# A nanobody against an archaeal MIP18 family-like protein

The starting design was a nanobody (VHH) modelled against an archaeal MIP18 family-like domain-containing protein, which it met through its CDR1 and CDR3 loops.

Target sequence: MNKKQLTRKIAKIIGNWKDVHDDKVFFERDYVKKIEVDPSGTVFLTIKPSRPHCPCCLLNLKKLSKKLRSNKQIHSVNFTIIDVPEPHRWMQILND

Starting nanobody: QVQLQESGGGLVQAGGSLRLSCAASGRTASLYNMGWFRQAPGKEREFVATVSHDGSSTVYADFVKGRFTLSRDNAKNMVYLQMNSLKPEDTAVYYCGARYPYITDYSADSYDYWGQGTQVTVSS

Structure prediction before any mutation:
Amino acid sequence: MNKKQLTRKIAKIIGNWKDVHDDKVFFERDYVKKIEVDPSGTVFLTIKPSRPHCPCCLLNLKKLSKKLRSNKQIHSVNFTIIDVPEPHRWMQILND
Amino acid sequence: QVQLQESGGGLVQAGGSLRLSCAASGRTASLYNMGWFRQAPGKEREFVATVSHDGSSTVYADFVKGRFTLSRDNAKNMVYLQMNSLKPEDTAVYYCGARYPYITDYSADSYDYWGQGTQVTVSS
Repeated sequence: MNKKQLTRKIAKIIGNWKDVHDDKVFFERDYVKKIEVDPSGTVFLTIKPSRPHCPCCLLNLKKLSKKLRSNKQIHSVNFTIIDVPEPHRWMQILND
Repeated sequence: QVQLQESGGGLVQAGGSLRLSCAASGRTASLYNMGWFRQAPGKEREFVATVSHDGSSTVYADFVKGRFTLSRDNAKNMVYLQMNSLKPEDTAVYYCGARYPYITDYSADSYDYWGQGTQVTVSS
């Protein structure tokens, strides 16, 4: 699978990922802001979490990361978190 | 899922105008970024213009700047390409496409959904 095909596959997985607070998916909620995949197989995700102070949202993103890493073409997943009070704390946990 | 249907193609003399329409259907149709591409015989599919899902951002290929205008009506799930000052080199099949808004690349390879195309023929 080439890089652009992999990016489209990843976009579908992430966009269809369920929110923890309702039965909507990330695509419907506009939580996914940007996806990039580099040549080494690193996925870069820019995400606005559904709530700024939600441990459940953080845990759900960790599950998403694990799901993506189960794909043999994906080496690592790097999150950029926006529109929360302390985004570096989210990223320390997610990008660990 | 989104289904796309182009219309508005036809035969027109050079200097003339056409308005292409793309009807998008499906529950999430208004959430996709939309684009127009064209393909002349023996050539690769070529980017024409794209508009973001909320209509806030529009990008045009250099060759169509000033002649074509892309607009979007999310209440009707319609995308329109107004084509003015048409030239014989604009002759092609025109395709409407849809891509996820969070993919930044807008080349043809980033589009998951395509219409069947509408023929535009510009006579000299």

Residues are numbered sequentially along each chain, not by an antibody scheme. All structures and binding effects here were computed rather than measured, and may be mistaken.

The binder's L31, Y32, Y100 and P101 gathered around target F27, while binder R27 formed a salt bridge with target E28. Binder Y102 lay against the target's helical A11 and its V32 to I35 stretch, pairing backbone to backbone with I35. Further along CDR3, D105, S107, D109 and D112 met the target's positively charged K4 and R8.

Each candidate was compared with the baseline, meaning the best design up to that point.

## 1. D109P

The CDR3 substitution D109P ranked better than the starting design and was carried forward. Like the aspartate, proline rested against target K4 and made a backbone hydrogen bond to target R8. These unchanged contacts do not explain the gain, though proline may have stiffened the loop in a suitable shape.

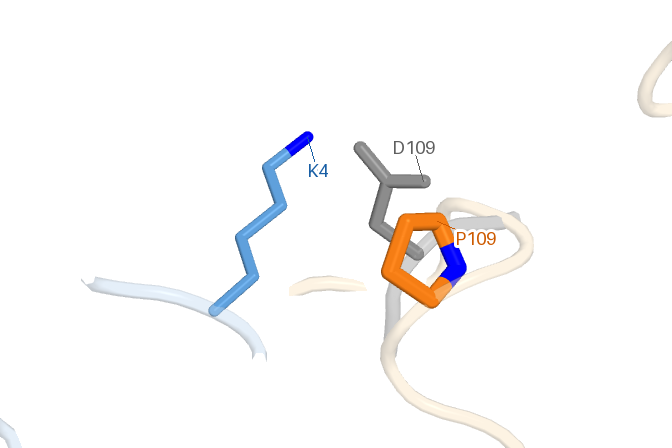
D109P beside target K4, with the old side chain in gray, the new one in orange and the target in blue. Dashes in these pictures mark polar contacts in a single prediction; the discussion ignores those that don't recur across predictions.

## 2. S110T

At the next position, S110T was predicted to boost binding and joined the baseline. Serine had only grazed target R8, and threonine brushed both K4 and R8. Elsewhere, binder Y102 gained contact with target F27, and binder S107 settled against target K4. The added methyl group may therefore have helped indirectly, by adjusting how the loop sat.

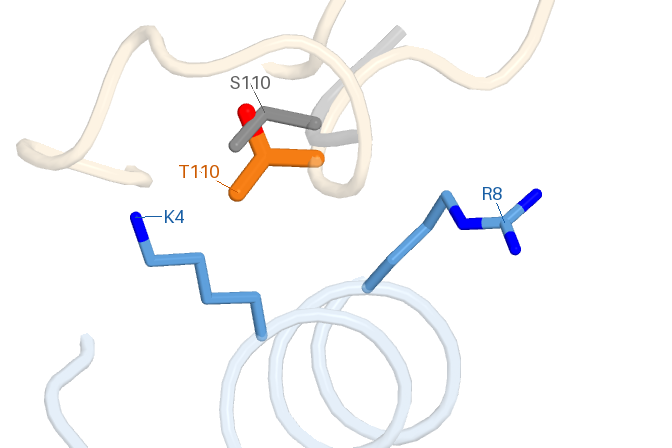
S110T with target K4 and R8.

## 3. Y100E

Y100E, in CDR3, ranked far worse than the baseline. The tyrosine had lain against target A11, K12 and F27, whereas glutamate scarcely reached K12 and F27. Binder Y102 also lost a hydrogen bond to the backbone of target G15, and binder I103 lost contact with target I35. New polar links, from the binder's Y111 backbone to target R8 and from binder D112 to target K12, apparently could not make up for the missing ring.

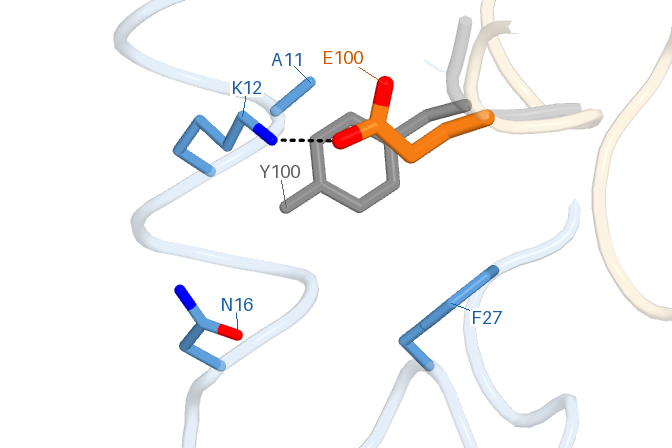
Y100E with target A11, K12, N16 and F27.

## 4. Y32E

In CDR1, Y32E was predicted to destabilize the complex severely and was dropped. Tyrosine had leaned on target F27, and the candidate could not be placed reliably on the target. A charged carboxylate is probably a poor partner for that nonpolar ring.

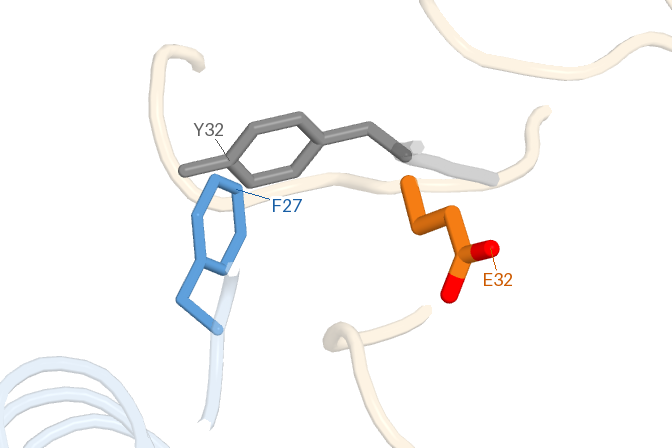
Y32E beside target F27.

## 5. I103T

The candidate carrying I103T ranked far worse, so isoleucine stayed. This CDR3 residue had touched target T7, A11 and I35, spanning helix and strand. No dependable model of the new contacts emerged, but a smaller, more polar threonine would plausibly cover that surface less well.

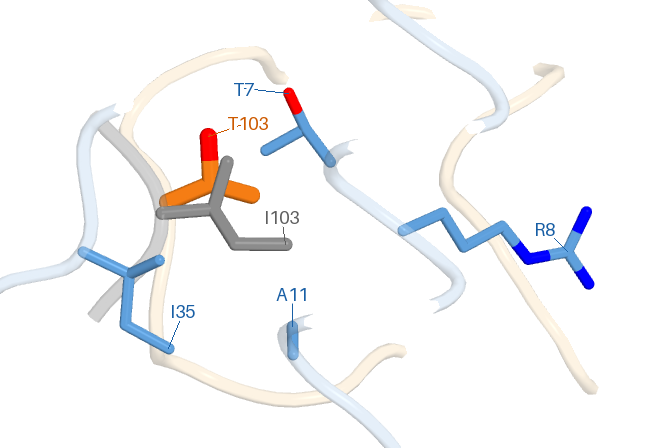
I103T with target T7, R8, A11 and I35.

## 6. Y102D

Y102D was predicted to be highly damaging and was not kept. In the baseline, this CDR3 tyrosine nestled among target A11, F27 and V32 to I35, hydrogen-bonding to the backbones of A11 and G15 while its main chain paired with I35. The candidate's placement was uncertain. Aspartate probably lacked both the bulk to fill the site and the reach to replace the hydroxyl.

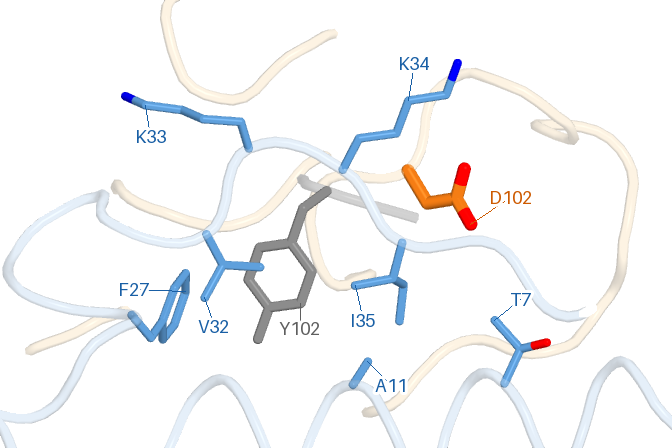
Y102D laid onto the earlier design's pose, with target T7, A11, F27 and V32 to I35.

## 7. T110R

Predicted binding diminished sharply with T110R, and the baseline retained threonine. That residue had made only glancing contact with target K4 and R8, and the arginine candidate gave no trustworthy complex. A long, positive side chain may have been crowded or repelled there, in a way that serine and threonine were not.

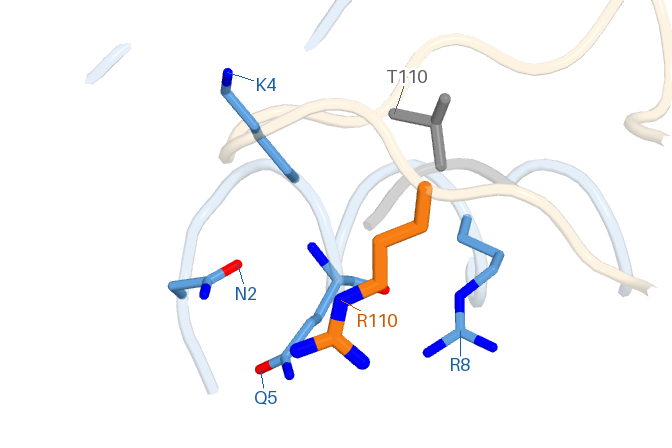
T110R laid onto the earlier design's pose, with target N2, K4, Q5 and R8.

## 8. Y100W

The substitution Y100W ranked far worse and was discarded. Whether tryptophan could keep the tyrosine's contacts with target A11, K12 and F27 was unclear, because the modelled arrangement was unreliable. Together with Y100E, this suggested a site sensitive to size and shape, where being aromatic was not enough.

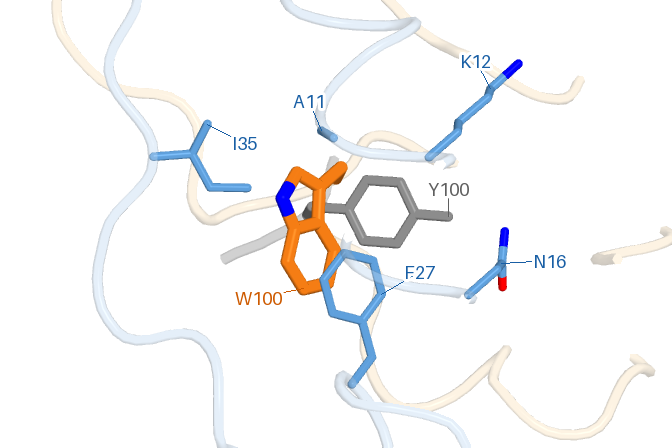
Y100W with target A11, K12, N16, F27 and I35.

## 9. Y102H

Y102H was predicted to destabilize the complex greatly, leaving the baseline unchanged. Tyrosine had fitted between target A11, F27 and the V32 to I35 stretch, but no convincing fit was found for the candidate. Histidine is aromatic yet shorter and more polar, so like aspartate it probably could not supply both the nonpolar surface and the long-reaching hydrogen bonds.

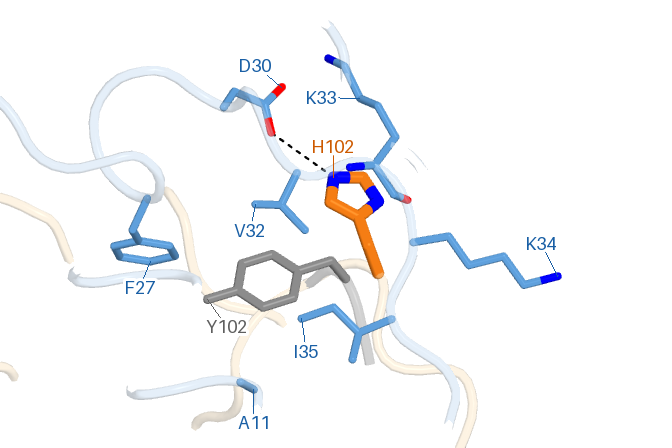
Y102H with target A11, F27, D30 and V32 to I35.

## 10. L31I

With L31I in CDR1, the candidate ranked far worse and was set aside. Leucine had rested on target F27, while the isoleucine's contacts could not be established. The two are similarly hydrophobic, so branching closer to the backbone may have disturbed the loop or its fit against the ring.

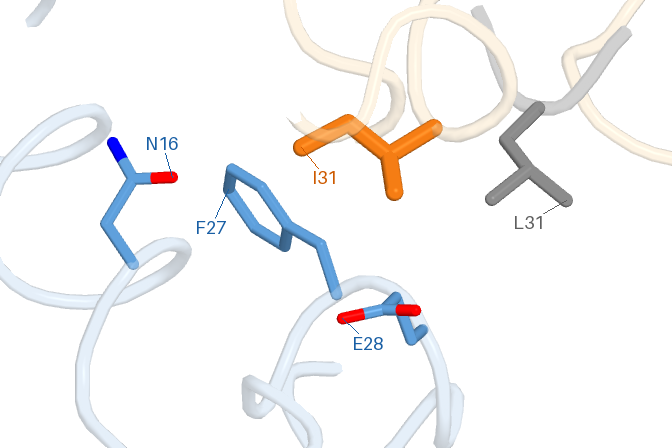
L31I with target N16, F27 and E28.

## 11. D112E

The CDR3 substitution D112E was predicted to be advantageous and entered the baseline. Aspartate had lain against target R8 and formed a salt bridge with it. Glutamate kept that bridge, added another to target K12, and now lay along K12 instead. Its extra methylene probably let the same charge reach both basic residues, which sit a helical turn apart.

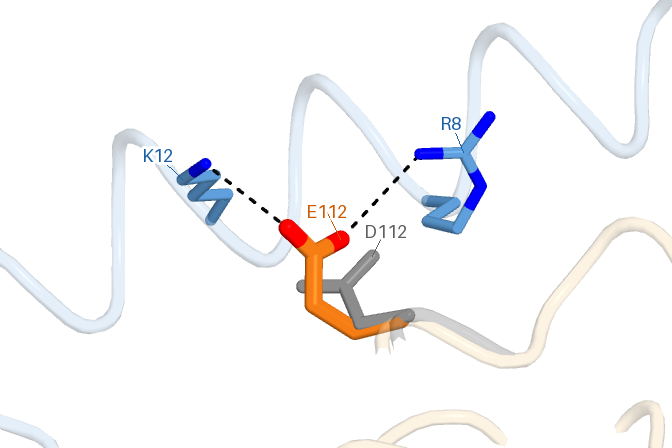
D112E with target R8 and K12.

## 12. R27H

R27H, in CDR1, ranked about level with the baseline and was not adopted. Arginine had formed a salt bridge with target E28 but also sat near the like charge of target K24. Histidine hydrogen-bonded to E28 instead. Losing an attraction and relieving a repulsion may have roughly cancelled.

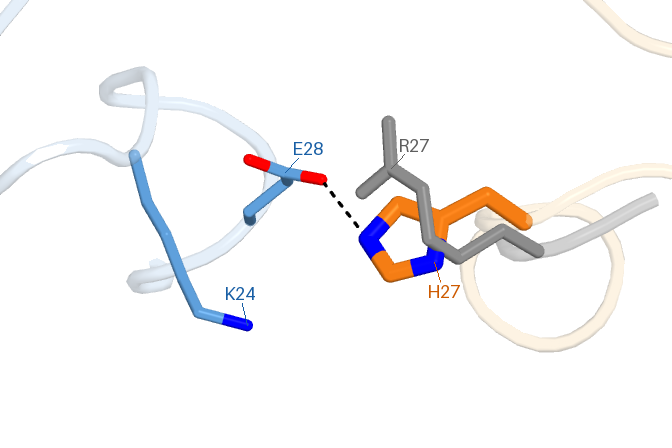
R27H with target K24 and E28.

## 13. S107E

In CDR3, S107E was predicted to be tolerated without a clear gain, so serine remained. Serine had both touched target K4 and hydrogen-bonded to it. Glutamate kept the contact but lost the bond and formed no salt bridge. General attraction to this basic surface may have offset the loss.

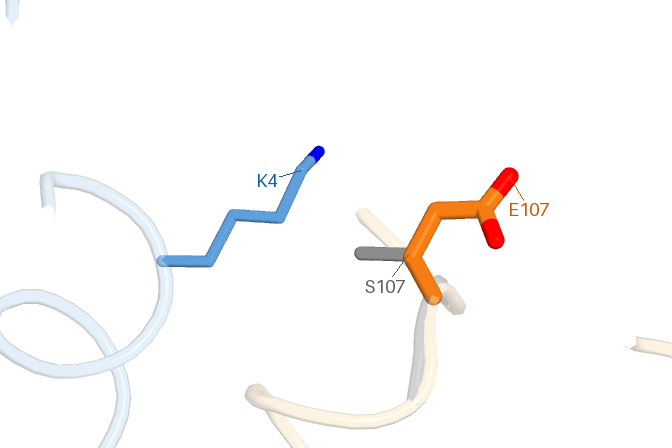
S107E beside target K4.

## 14. Y100E

Y100E, tried on the baseline that now contained E112, again ranked far worse. Glutamate formed a salt bridge with target R8 and still touched F27, but gave up the tyrosine's contacts with A11 and K12. The backbone hydrogen bond to R8 shifted from binder P109 to T110, and binder D105 no longer rested against target K4. Even a new salt bridge seemed a poor exchange for the tyrosine's fit.

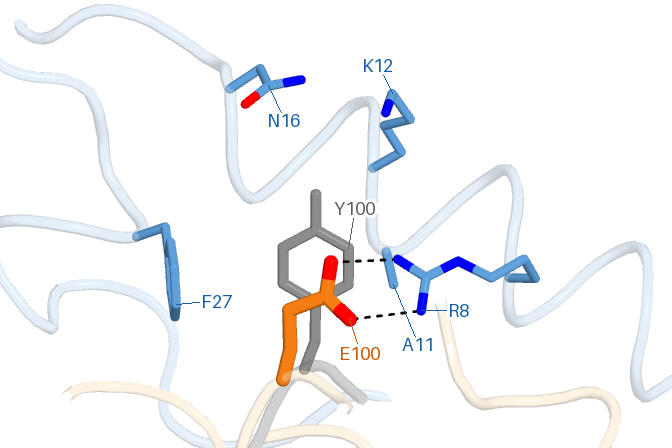
Y100E with target R8, A11, K12, N16 and F27.

## 15. Y32F

The substitution Y32F left the ranking essentially unchanged and was not carried forward. Phenylalanine met target F27 as tyrosine had. Set against Y32E, this suggested that the ring mattered here and the hydroxyl was dispensable.

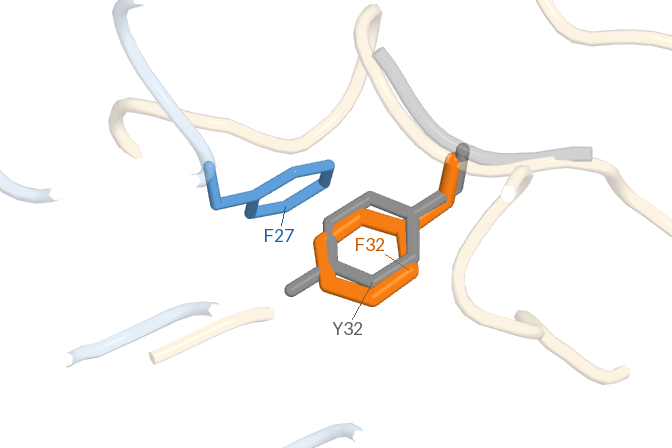
Y32F beside target F27.

## 16. S107Y

S107Y was predicted to diminish binding greatly and was rejected. Tyrosine still touched target K4 but lacked the serine's hydrogen bond. Binder Y102 also lost contact with target F27, and binder D105 lost its close fit against K4. Since S107E had shed the same hydrogen bond harmlessly, the likelier cause was a bulky ring displacing the loop.

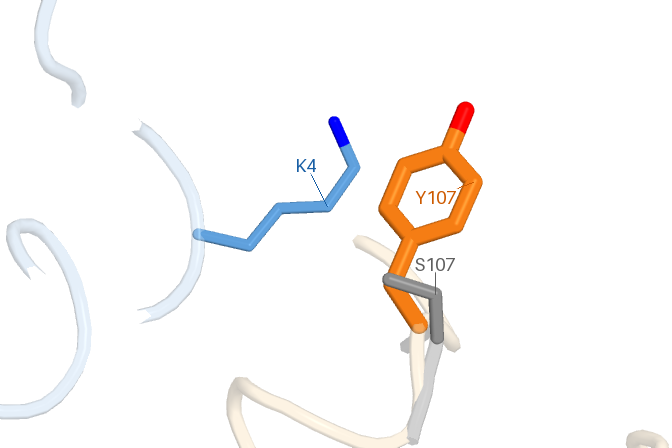
S107Y beside target K4.

## The final design and what the target wants

The best design combined D109P, S110T and D112E. It ranked far better than the start, and its interface was modelled with confidence.

Final nanobody: QVQLQESGGGLVQAGGSLRLSCAASGRTASLYNMGWFRQAPGKEREFVATVSHDGSSTVYADFVKGRFTLSRDNAKNMVYLQMNSLKPEDTAVYYCGARYPYITDYSAPTYEYWGQGTQVTVSS

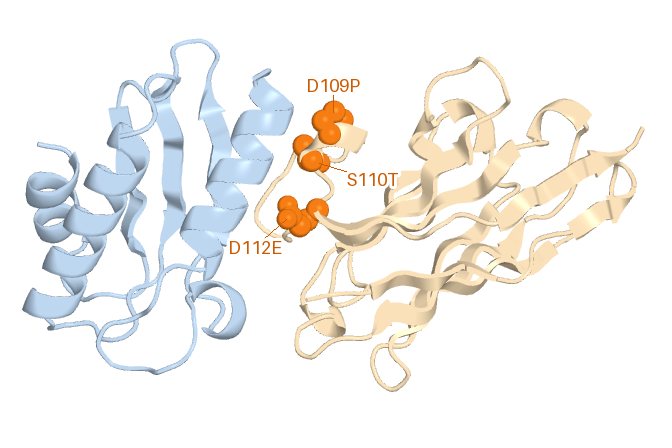
The whole final complex, with the target in pale blue, the binder in pale orange and the side chains that differ from the start as orange spheres.

The predictions favored a closely fitted aromatic and nonpolar core over target A11, F27 and V32 to I35. On the binder, that meant tyrosines at 100 and 102, isoleucine at 103, leucine at 31, and tyrosine or phenylalanine at 32. They argued against acidic or more polar replacements in this core, and even against the seemingly conservative L31I and Y100W.

The predicted gains came where CDR3 met the target's basic helix face of K4, R8 and K12. There the models preferred proline at binder position 109, threonine at 110, and a glutamate at 112 long enough to reach both R8 and K12. Binder position 107 accepted serine or glutamate, and position 27 in CDR1 accepted arginine or histidine. Along the basic face, the side chains to avoid were a bulky aromatic at 107 and a long, positively charged one at 110.